# Mutating a nanobody against YagU

The target is YagU, a bacterial membrane protein involved in acid resistance.

Target sequence: MPSLLLGSLLSGVAVSVATTATLAGMALVEGKRAIQPLNATSHWYHGDPAGHVRRFDAGHTVLGFATHLAASVFWASIFQAMRKIAPRRAPLIDAAGLTAVAAVVDYGVVPERLTPGWEKALSPRAIAVAYAAMAVTLLVTCPRRKER

Starting nanobody, numbered sequentially along its chain: QVQLQESGGGLVQPGGSLRLSCAASGFIFSYYNMNWVRQAPEKGLEWVSTIDTGGTATYYKDSVKGRFTVSRDNAKNTLYLQMNSLKPEDAAQYYCAKRLGFGFILGPYTPYGLYRGQGTQVTVSS

Predicted starting complex, target first:
């Protein structure tokens, strides 16, 4: 049985990979480069031009992915803790609710410099699809109650 | 506590210039986009300009584009609006503004969902 730490890391990595793939796909649909959303997530350090970096650049791309991965693990750890505290509640409710809270925090609460930065490259629809991918991935990585 | 204090308004002739300033405190200035909005007597609020957190991307209402220049100095926590070629229709109370938390629901480049200072009056008369 994985610990809360291991479960959070595994779920967080899964969320990070799934949402990165989703953001990359949505970027291509919108006529952008697949790497742009990752670069945009470095904007807290590099400023607003980060969203216009169209190629791999270690200072933008690695920092953007590292930032996104850390945020994904953070939210996944909260989800895993919610599942341990209230295992009888439907996992879909917890996944959808936490994802809604994450979206509101990312775009409603944090200062404009600290958003995920995806709005600098992608439409609101693409961002919504990425949060949907997060919710699905949280649900799929949900710990099984009986195996605890 | 968030505080925004505008200054630099006054009376000018058509075609004249003014430079507005806004001193900001109570929040991390460099982490927020900043906005200018205005309100003429008995009119609704009108968005005028927005500048991004780093000061490199600027946005303007079409009617002021080319005449107004927004800038910021993050070291001094100060927002500026240089207004050139002023017209009678520019006369208004001008407000410095930052986004309220849940104001994001109303979208960018809007006078709504913003925390505003007390404003400074700009009057244009011949």
């Amino acid at each position: 049985m994985p610990s809360l730490l291991l479960g959070s890391l595994l779920s967080g990595v899964a969320v990070s990979v799934a949402t990165t793939a989703t953001l990359a796909g949505m970027a291509l649909v919108e006529g952008k480069r697949a790497i742009q959303p990752l670069n945009a997530t470095s904007h807290w350090y590099h400023g607003d031009p980060a969203g216009h970096v169209r190629r791999f650049d270690a200072g933008h791309t690695v920092l953007g992915f590292a930032t996104h991965l850390a945020a994904s693990v953070f939210w996944a750890s909260i989800f895993q803790a919610m599942r341990k505290i209230a295992p009888r509640r439907a996992p879909l409710i917890d996944a959808a609710g936490l994802t809604a809270v994450a979206a509101v925090v990312d775009y409603g609460v944090v200062p404009e410099r600290l958003t995920p930065g995806w709005e600098k490259a992608l439409s609101p629809r693409a961002i919504a699809v990425a949060y949907a991918a997060m919710a699905v991935t949280l649900l799929v990585t949900c710990p099984r109650r009986k195996e605890r | 506590q968030v505080q925004l204090q505008e200054s630099g308004g006054g009376l000018v002739q058509p075609g004249g210039s003014l430079r507005l300033s806004c001193a900001a405190s109570g929040f991390i200035f460099s982490y927020y986009n900043m906005n200018w909005v205005r309100q003429a007597p008995e009119k609704g609020l009108e968005w005028v300009s927005t500048i991004d957190t780093g000061g490199t991307a600027t946005y303007y209402k079409d009617s002021v584009k080319g005449r107004f220049t927004v800038s910021r100095d993050n070291a001094k926590n100060t927002l500026y609006l240089q207004m050139n070629s002023l017209k009678p229709e520019d006369a208004a109370q001008y407000y410095c503004a930052k986004r309220l938390g849940f104001g994001f629901i109303l979208g960018p480049y809007t006078p709504y969902g913003l925390y505003r200072g007390q404003g400074t009056q700009v009057t244009v008369s011949s």

All structures and outcomes here are computed predictions, and none has been tested experimentally.

## The CDRs around target D48 and E112

Problem 1. Binder D52, in CDR2, rests against target D48 despite their like charges. If the D52→K design were made, would it lose grip on the target?

Solution. Yes, its grip is predicted to loosen, so the starting nanobody remains the reference, the best design so far. K52 only grazes D48, which suggests that an opposite charge is little help when the close fit is lost.

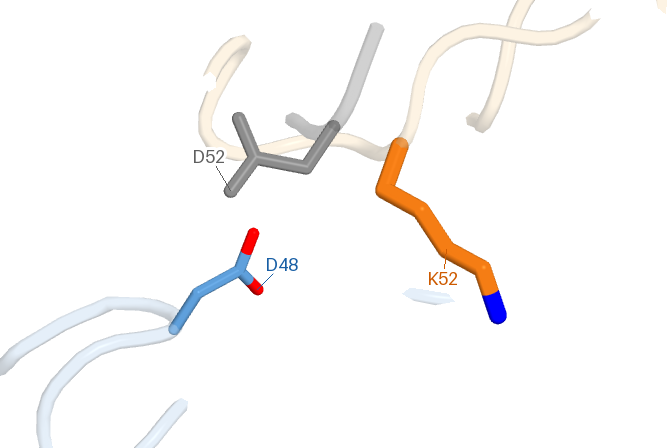
D52→K beside target D48, with the old side chain in gray, the new one in orange and the target residue in blue. Each close-up shows one of several predicted models, with close polar atoms joined by dashes; a bond that most other predictions lack is treated as absent in the text.

Problem 2. In CDR1, binder Y32 lies against target P111, while binder N33 touches target E112 and shares a backbone hydrogen bond with it. True or false: with Y32→H and N33→Y, the binder no longer binds as well as the reference.

Solution. True, it is predicted to bind far less well, and the reference stands. The design has no reliable placement on the target. Lost packing at 32 or crowding at 33 could be responsible, but the two cannot be separated.

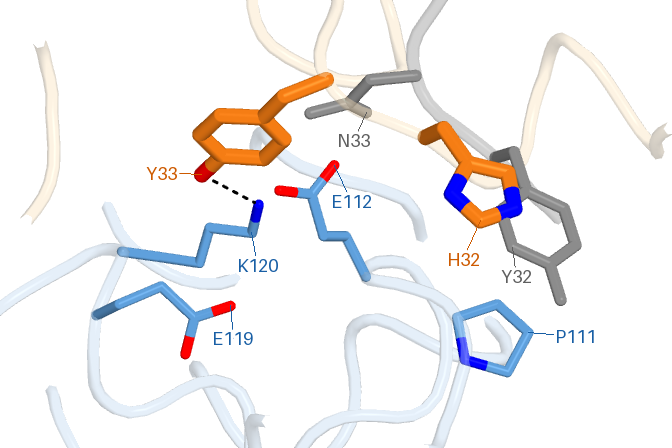
Y32→H and N33→Y with target P111, E112, E119 and K120.

Problem 3. Binder R99, in CDR3, forms a salt bridge with target E112 and hydrogen bonds to the backbone of target Y107 and V110. R99→H: keep or toss, binding-wise?

Solution. Toss; predicted binding worsens sharply, and no convincing complex emerges. Histidine is shorter and mostly neutral, so it probably makes a poor partner for E112.

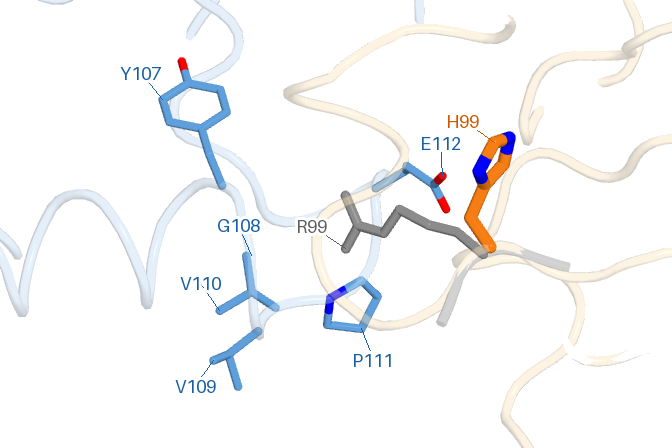
R99→H laid onto the reference pose, with target residues Y107 through E112.

Problem 4. In CDR3, binder G101 just brushes target G108, and binder F102 sits against target V104 and V109. Where does the design with G101→H and F102→M land relative to the reference?

Solution. About on par in predicted binding, so the reference stays. H101 touches target V109 and hydrogen bonds to its backbone. M102 contacts target V104 and G108, with a hydrogen bond between its own backbone and that of G108. These gains may offset the loss of the phenyl ring.

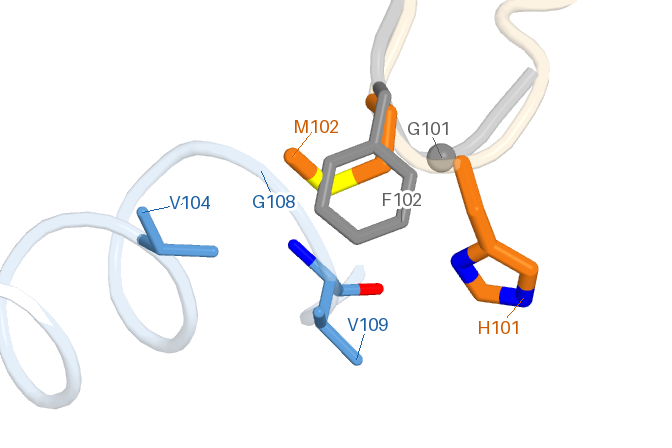
G101→H and F102→M with target V104, G108 and V109.

Problem 5. Binder N33 holds target E112 through packing and a backbone hydrogen bond. How would you characterise the binding outcome of N33→R?

Solution. Predicted binding is essentially unchanged, and the mutation is not adopted. R33 keeps both E112 contacts and adds a salt bridge to target D48. However, it also approaches the positive target K120, and binder R99 loses its hydrogen bond to target V110. Benefit and cost plausibly cancel.

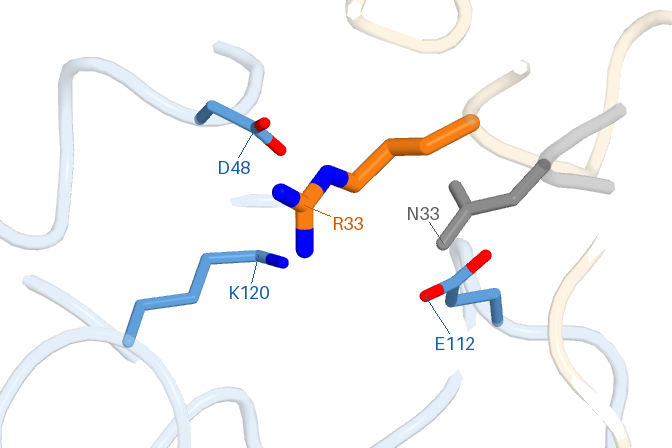
N33→R with target D48, E112 and K120.

## CDR1 and CDR3 along the target loop

Problem 6. Binder Y31, in CDR1, leans on target P111, R113 and L114, and its backbone hydrogen bonds to the backbone of target E112 and R113. If the Y31→D design were made, would it lose grip on the target?

Solution. No, its grip is predicted to tighten, and it becomes the reference. D31 retains the P111 contact and the backbone bonds, and adds a salt bridge with R113, a likely source of the gain.

The pose also shifts. Binder Y32 now reaches target E112, while binder N33 hydrogen bonds to target D48 and binder D52 to that residue's backbone. In exchange, binder R99 releases the backbone of target Y107 and V110, and binder F104 leaves target G108.

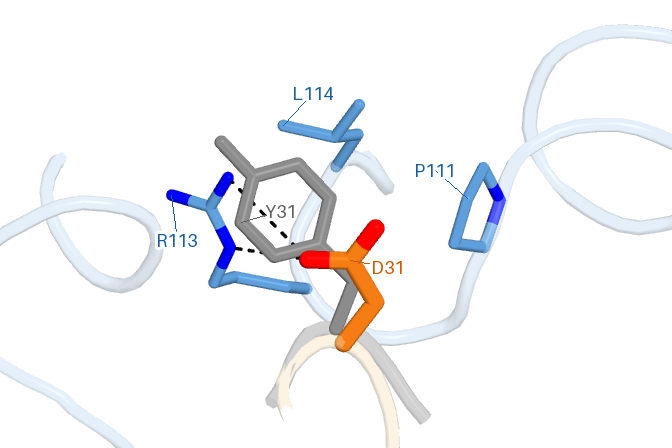
Y31→D with target P111, R113 and L114.

Problem 7. Binder L106, in CDR3, has no consistent contact with the target. True or false: with L106→F, the binder no longer binds as well as the reference.

Solution. False; it is predicted to bind better and becomes the reference. F106 makes no lasting contact either, although binder F102 gains a backbone-to-backbone hydrogen bond with target Y107. The ring may help shape CDR3, but its own contacts do not explain the result.

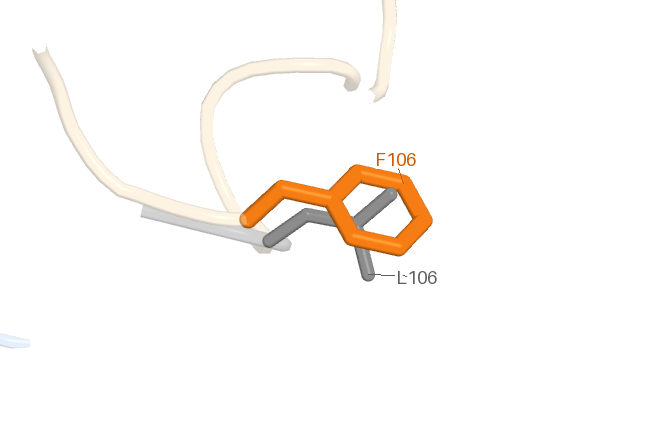
L106→F, with no target residue near enough to draw.

Problem 8. Binder R99 still lies against target E112 and forms a salt bridge with it. R99→D: keep or toss, binding-wise?

Solution. Toss; computed binding is much worse, and the binder's position becomes uncertain. Aspartate would put a negative charge near E112, so repulsion probably compounds the loss of a long, positive side chain.

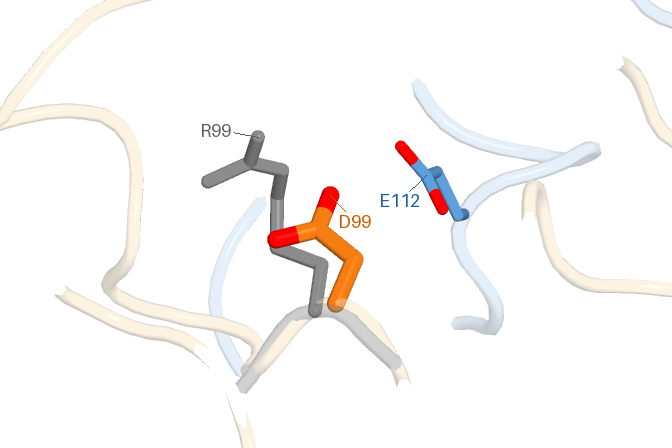
R99→D laid onto the reference pose, with target E112.

Problem 9. Binder R99 pairs with target E112, and binder F104 now touches target Y107, E119, P124 and I127. Where does the design with R99→K and F104→M land relative to the reference?

Solution. Above it in predicted binding, so both mutations join the reference. K99 touches E112 without a salt bridge, and M104 settles against target Y107, E112 and T115. Binder I105 gains contacts with target Y107 and I127, and binder F106 with target P124. Flexible methionine may let these neighbours approach while lysine preserves the charge, though neither mutation can be credited alone.

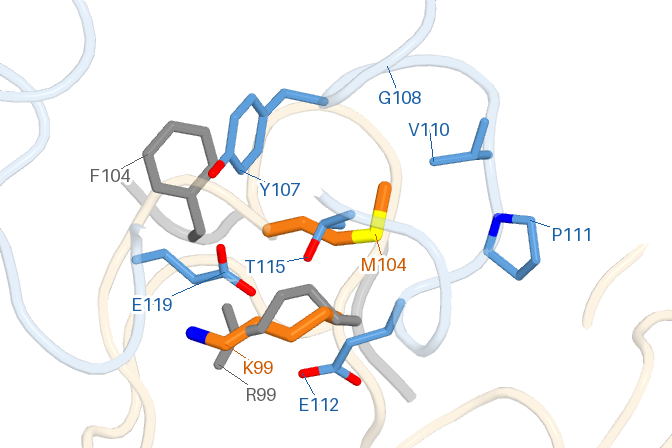
R99→K and F104→M with target residues including Y107, E112, T115 and E119.

Problem 10. Binder D31 touches target P111, shares backbone hydrogen bonds with the target loop and forms a salt bridge with target R113. Binder D52 contacts target D48 and hydrogen bonds to its backbone. How would you characterise the binding outcome of D31→G with D52→Y?

Solution. Predicted binding is severely impaired, so the reference stands. No dependable bound arrangement appears. Glycine cannot form the salt bridge, and tyrosine may fit poorly beside D48; either or both could matter.

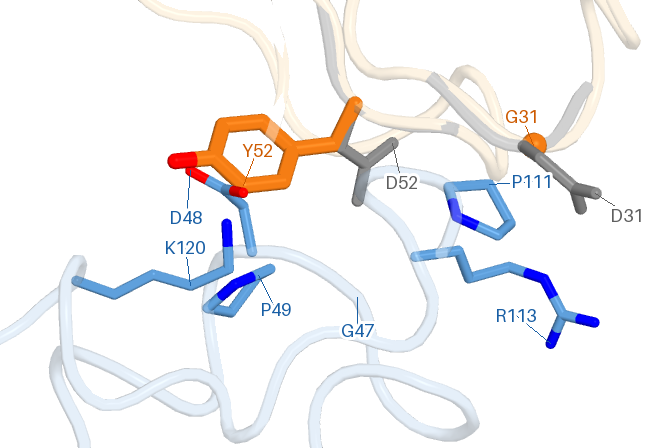
D31→G and D52→Y laid onto the reference pose, with target residues including D48, P49, P111 and R113.

Problem 11. Binder F102 covers target V104, Y107 and G108, while binder M104 meets target Y107, E112 and T115. If the design with F102→M and M104→Y were made, would it lose grip on the target?

Solution. Yes, its grip is expected to loosen greatly, and neither mutation is kept. M102 no longer reaches target V104. Y104 keeps methionine's partners and even hydrogen bonds to the E112 backbone, but binder I105 loses target Y107 and binder F106 loses target P124. The lost hydrophobic packing probably outweighs the new bond, though each mutation's share is unknown.

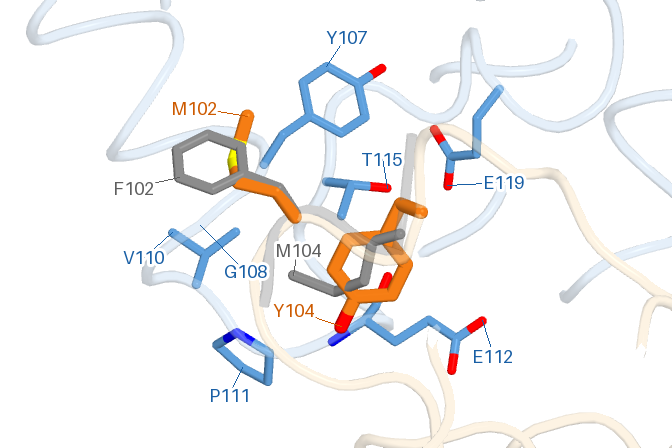
F102→M and M104→Y with target residues including Y107, G108, E112 and T115.

## CDR1 between target D48 and R113

Problem 12. Binder N33 hydrogen bonds to target D48 and retains its packing and backbone bond with target E112. True or false: with N33→D, the binder no longer binds as well as the reference.

Solution. True, it is predicted to bind far less well, so N33 stays. The design cannot be placed with confidence. Aspartate is about the size of asparagine, which points to its charge and its lack of a side-chain hydrogen bond donor between two acidic target residues. The earlier tolerance of arginine fits this reading.

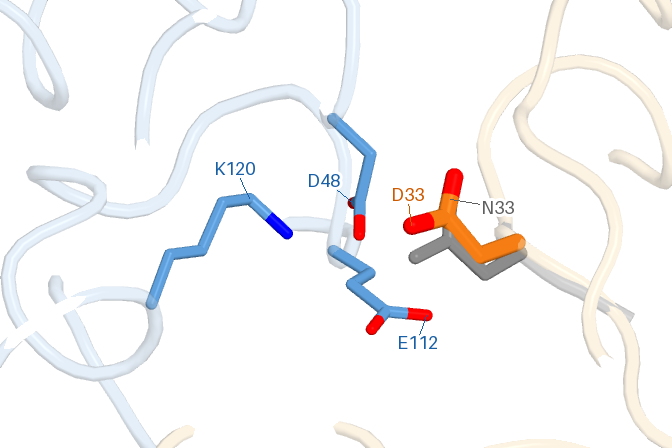
N33→D laid onto the reference pose, with target D48, E112 and K120.

Problem 13. Binder D31 pairs with target R113, and binder N33 links target D48 and E112. D31→S with N33→D: keep or toss, binding-wise?

Solution. Toss; modelled binding worsens greatly, again without a trustworthy pose. Serine gives up the salt bridge, but N33→D already causes a large loss alone, so this design says little about serine itself.

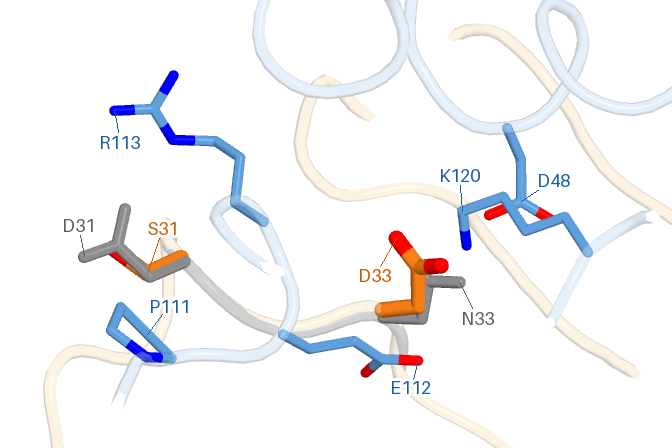
D31→S and N33→D laid onto the reference pose, with target D48, P111, E112, R113 and K120.

## CDR3 beside target P124 and I127

Problem 14. Binder I105 nestles against target Y107, P124 and I127. Where does the I105→L design land relative to the reference?

Solution. Far below it in predicted binding, so I105 stays. L105 has no stable target contact, binder M104 loses target T115, and binder F106 loses target P124. Both side chains are hydrophobic and equal in size, so isoleucine's branching next to the backbone probably matters for the fit or the loop's shape.

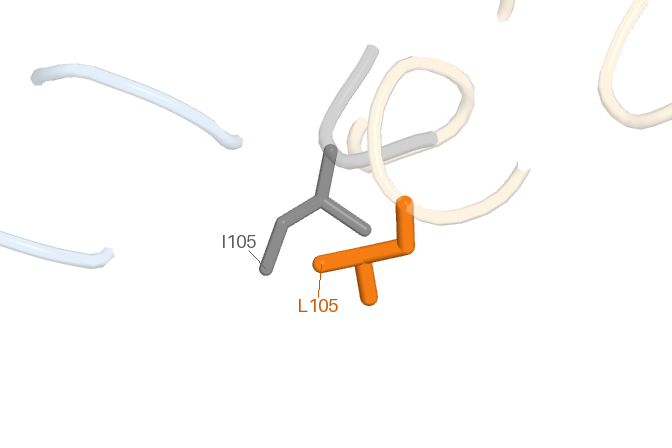
I105→L with the reference binder laid onto the new pose, where no target residue is near enough to draw.

Problem 15. Binder F106 rests on target P124. How would you characterise the binding outcome of F106→V?

Solution. Predicted binding is strongly impaired, and F106 stays. No well-defined complex results. Valine may be too small to reach P124 or support the loop, consistent with phenylalanine also outranking leucine here.

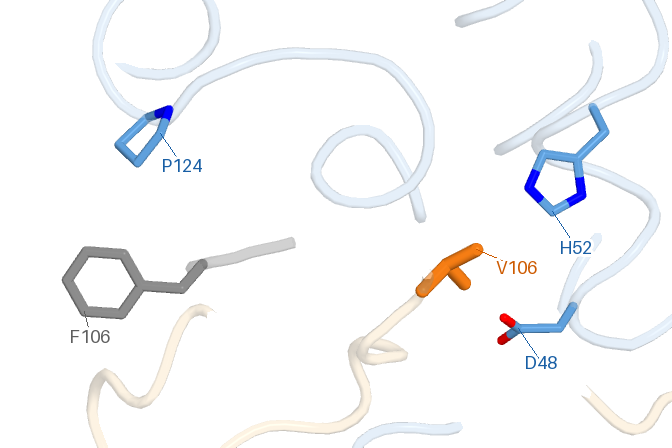
F106→V laid onto the reference pose, with target D48, H52 and P124.

## The whole interface

Design 9 is the best overall. It carries Y31→D, R99→K, F104→M and L106→F, has a confidently modelled interface, and is predicted to bind far better than the start.

Its sequence: QVQLQESGGGLVQPGGSLRLSCAASGFIFSDYNMNWVRQAPEKGLEWVSTIDTGGTATYYKDSVKGRFTVSRDNAKNTLYLQMNSLKPEDAAQYYCAKKLGFGMIFGPYTPYGLYRGQGTQVTVSS

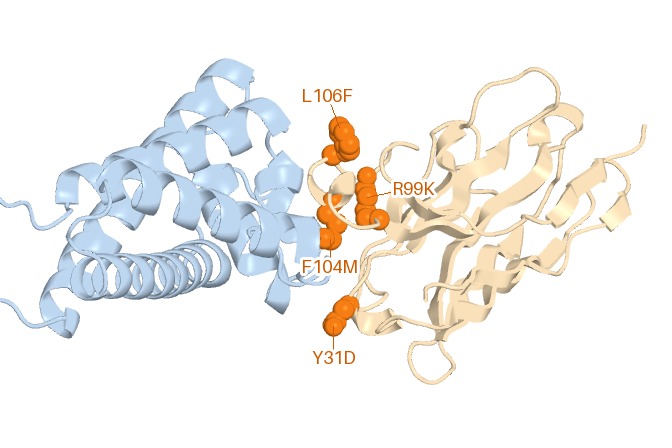
The final complex, with the target in pale blue, the binder in pale orange and the side chains that differ from the start as orange spheres.

On the polar side, the predictions favor aspartate at binder 31 facing target R113, and a long, positive side chain at binder 99 beside target E112. Binder 33 suits a hydrogen bond donor such as asparagine. Target D48 is held by hydrogen bonds from binder N33, D52 and Y109, with aspartate preferred over lysine at 52. Binder Y32, A57 and Y59 add packing around these sites.

On the hydrophobic side, they favor binder F102, M104, I105 and F106 spread across target V104, Y107, P124 and I127. The clearest evidence is for isoleucine's shape at 105 and an aromatic ring at 106, since binder 102 and 104 change only in combinations.

The predictions argue against aspartate at binder 33 or 99, histidine at 99, leucine at 105, a small side chain at 106, and changes that pull CDR3 away from target Y107 and P124.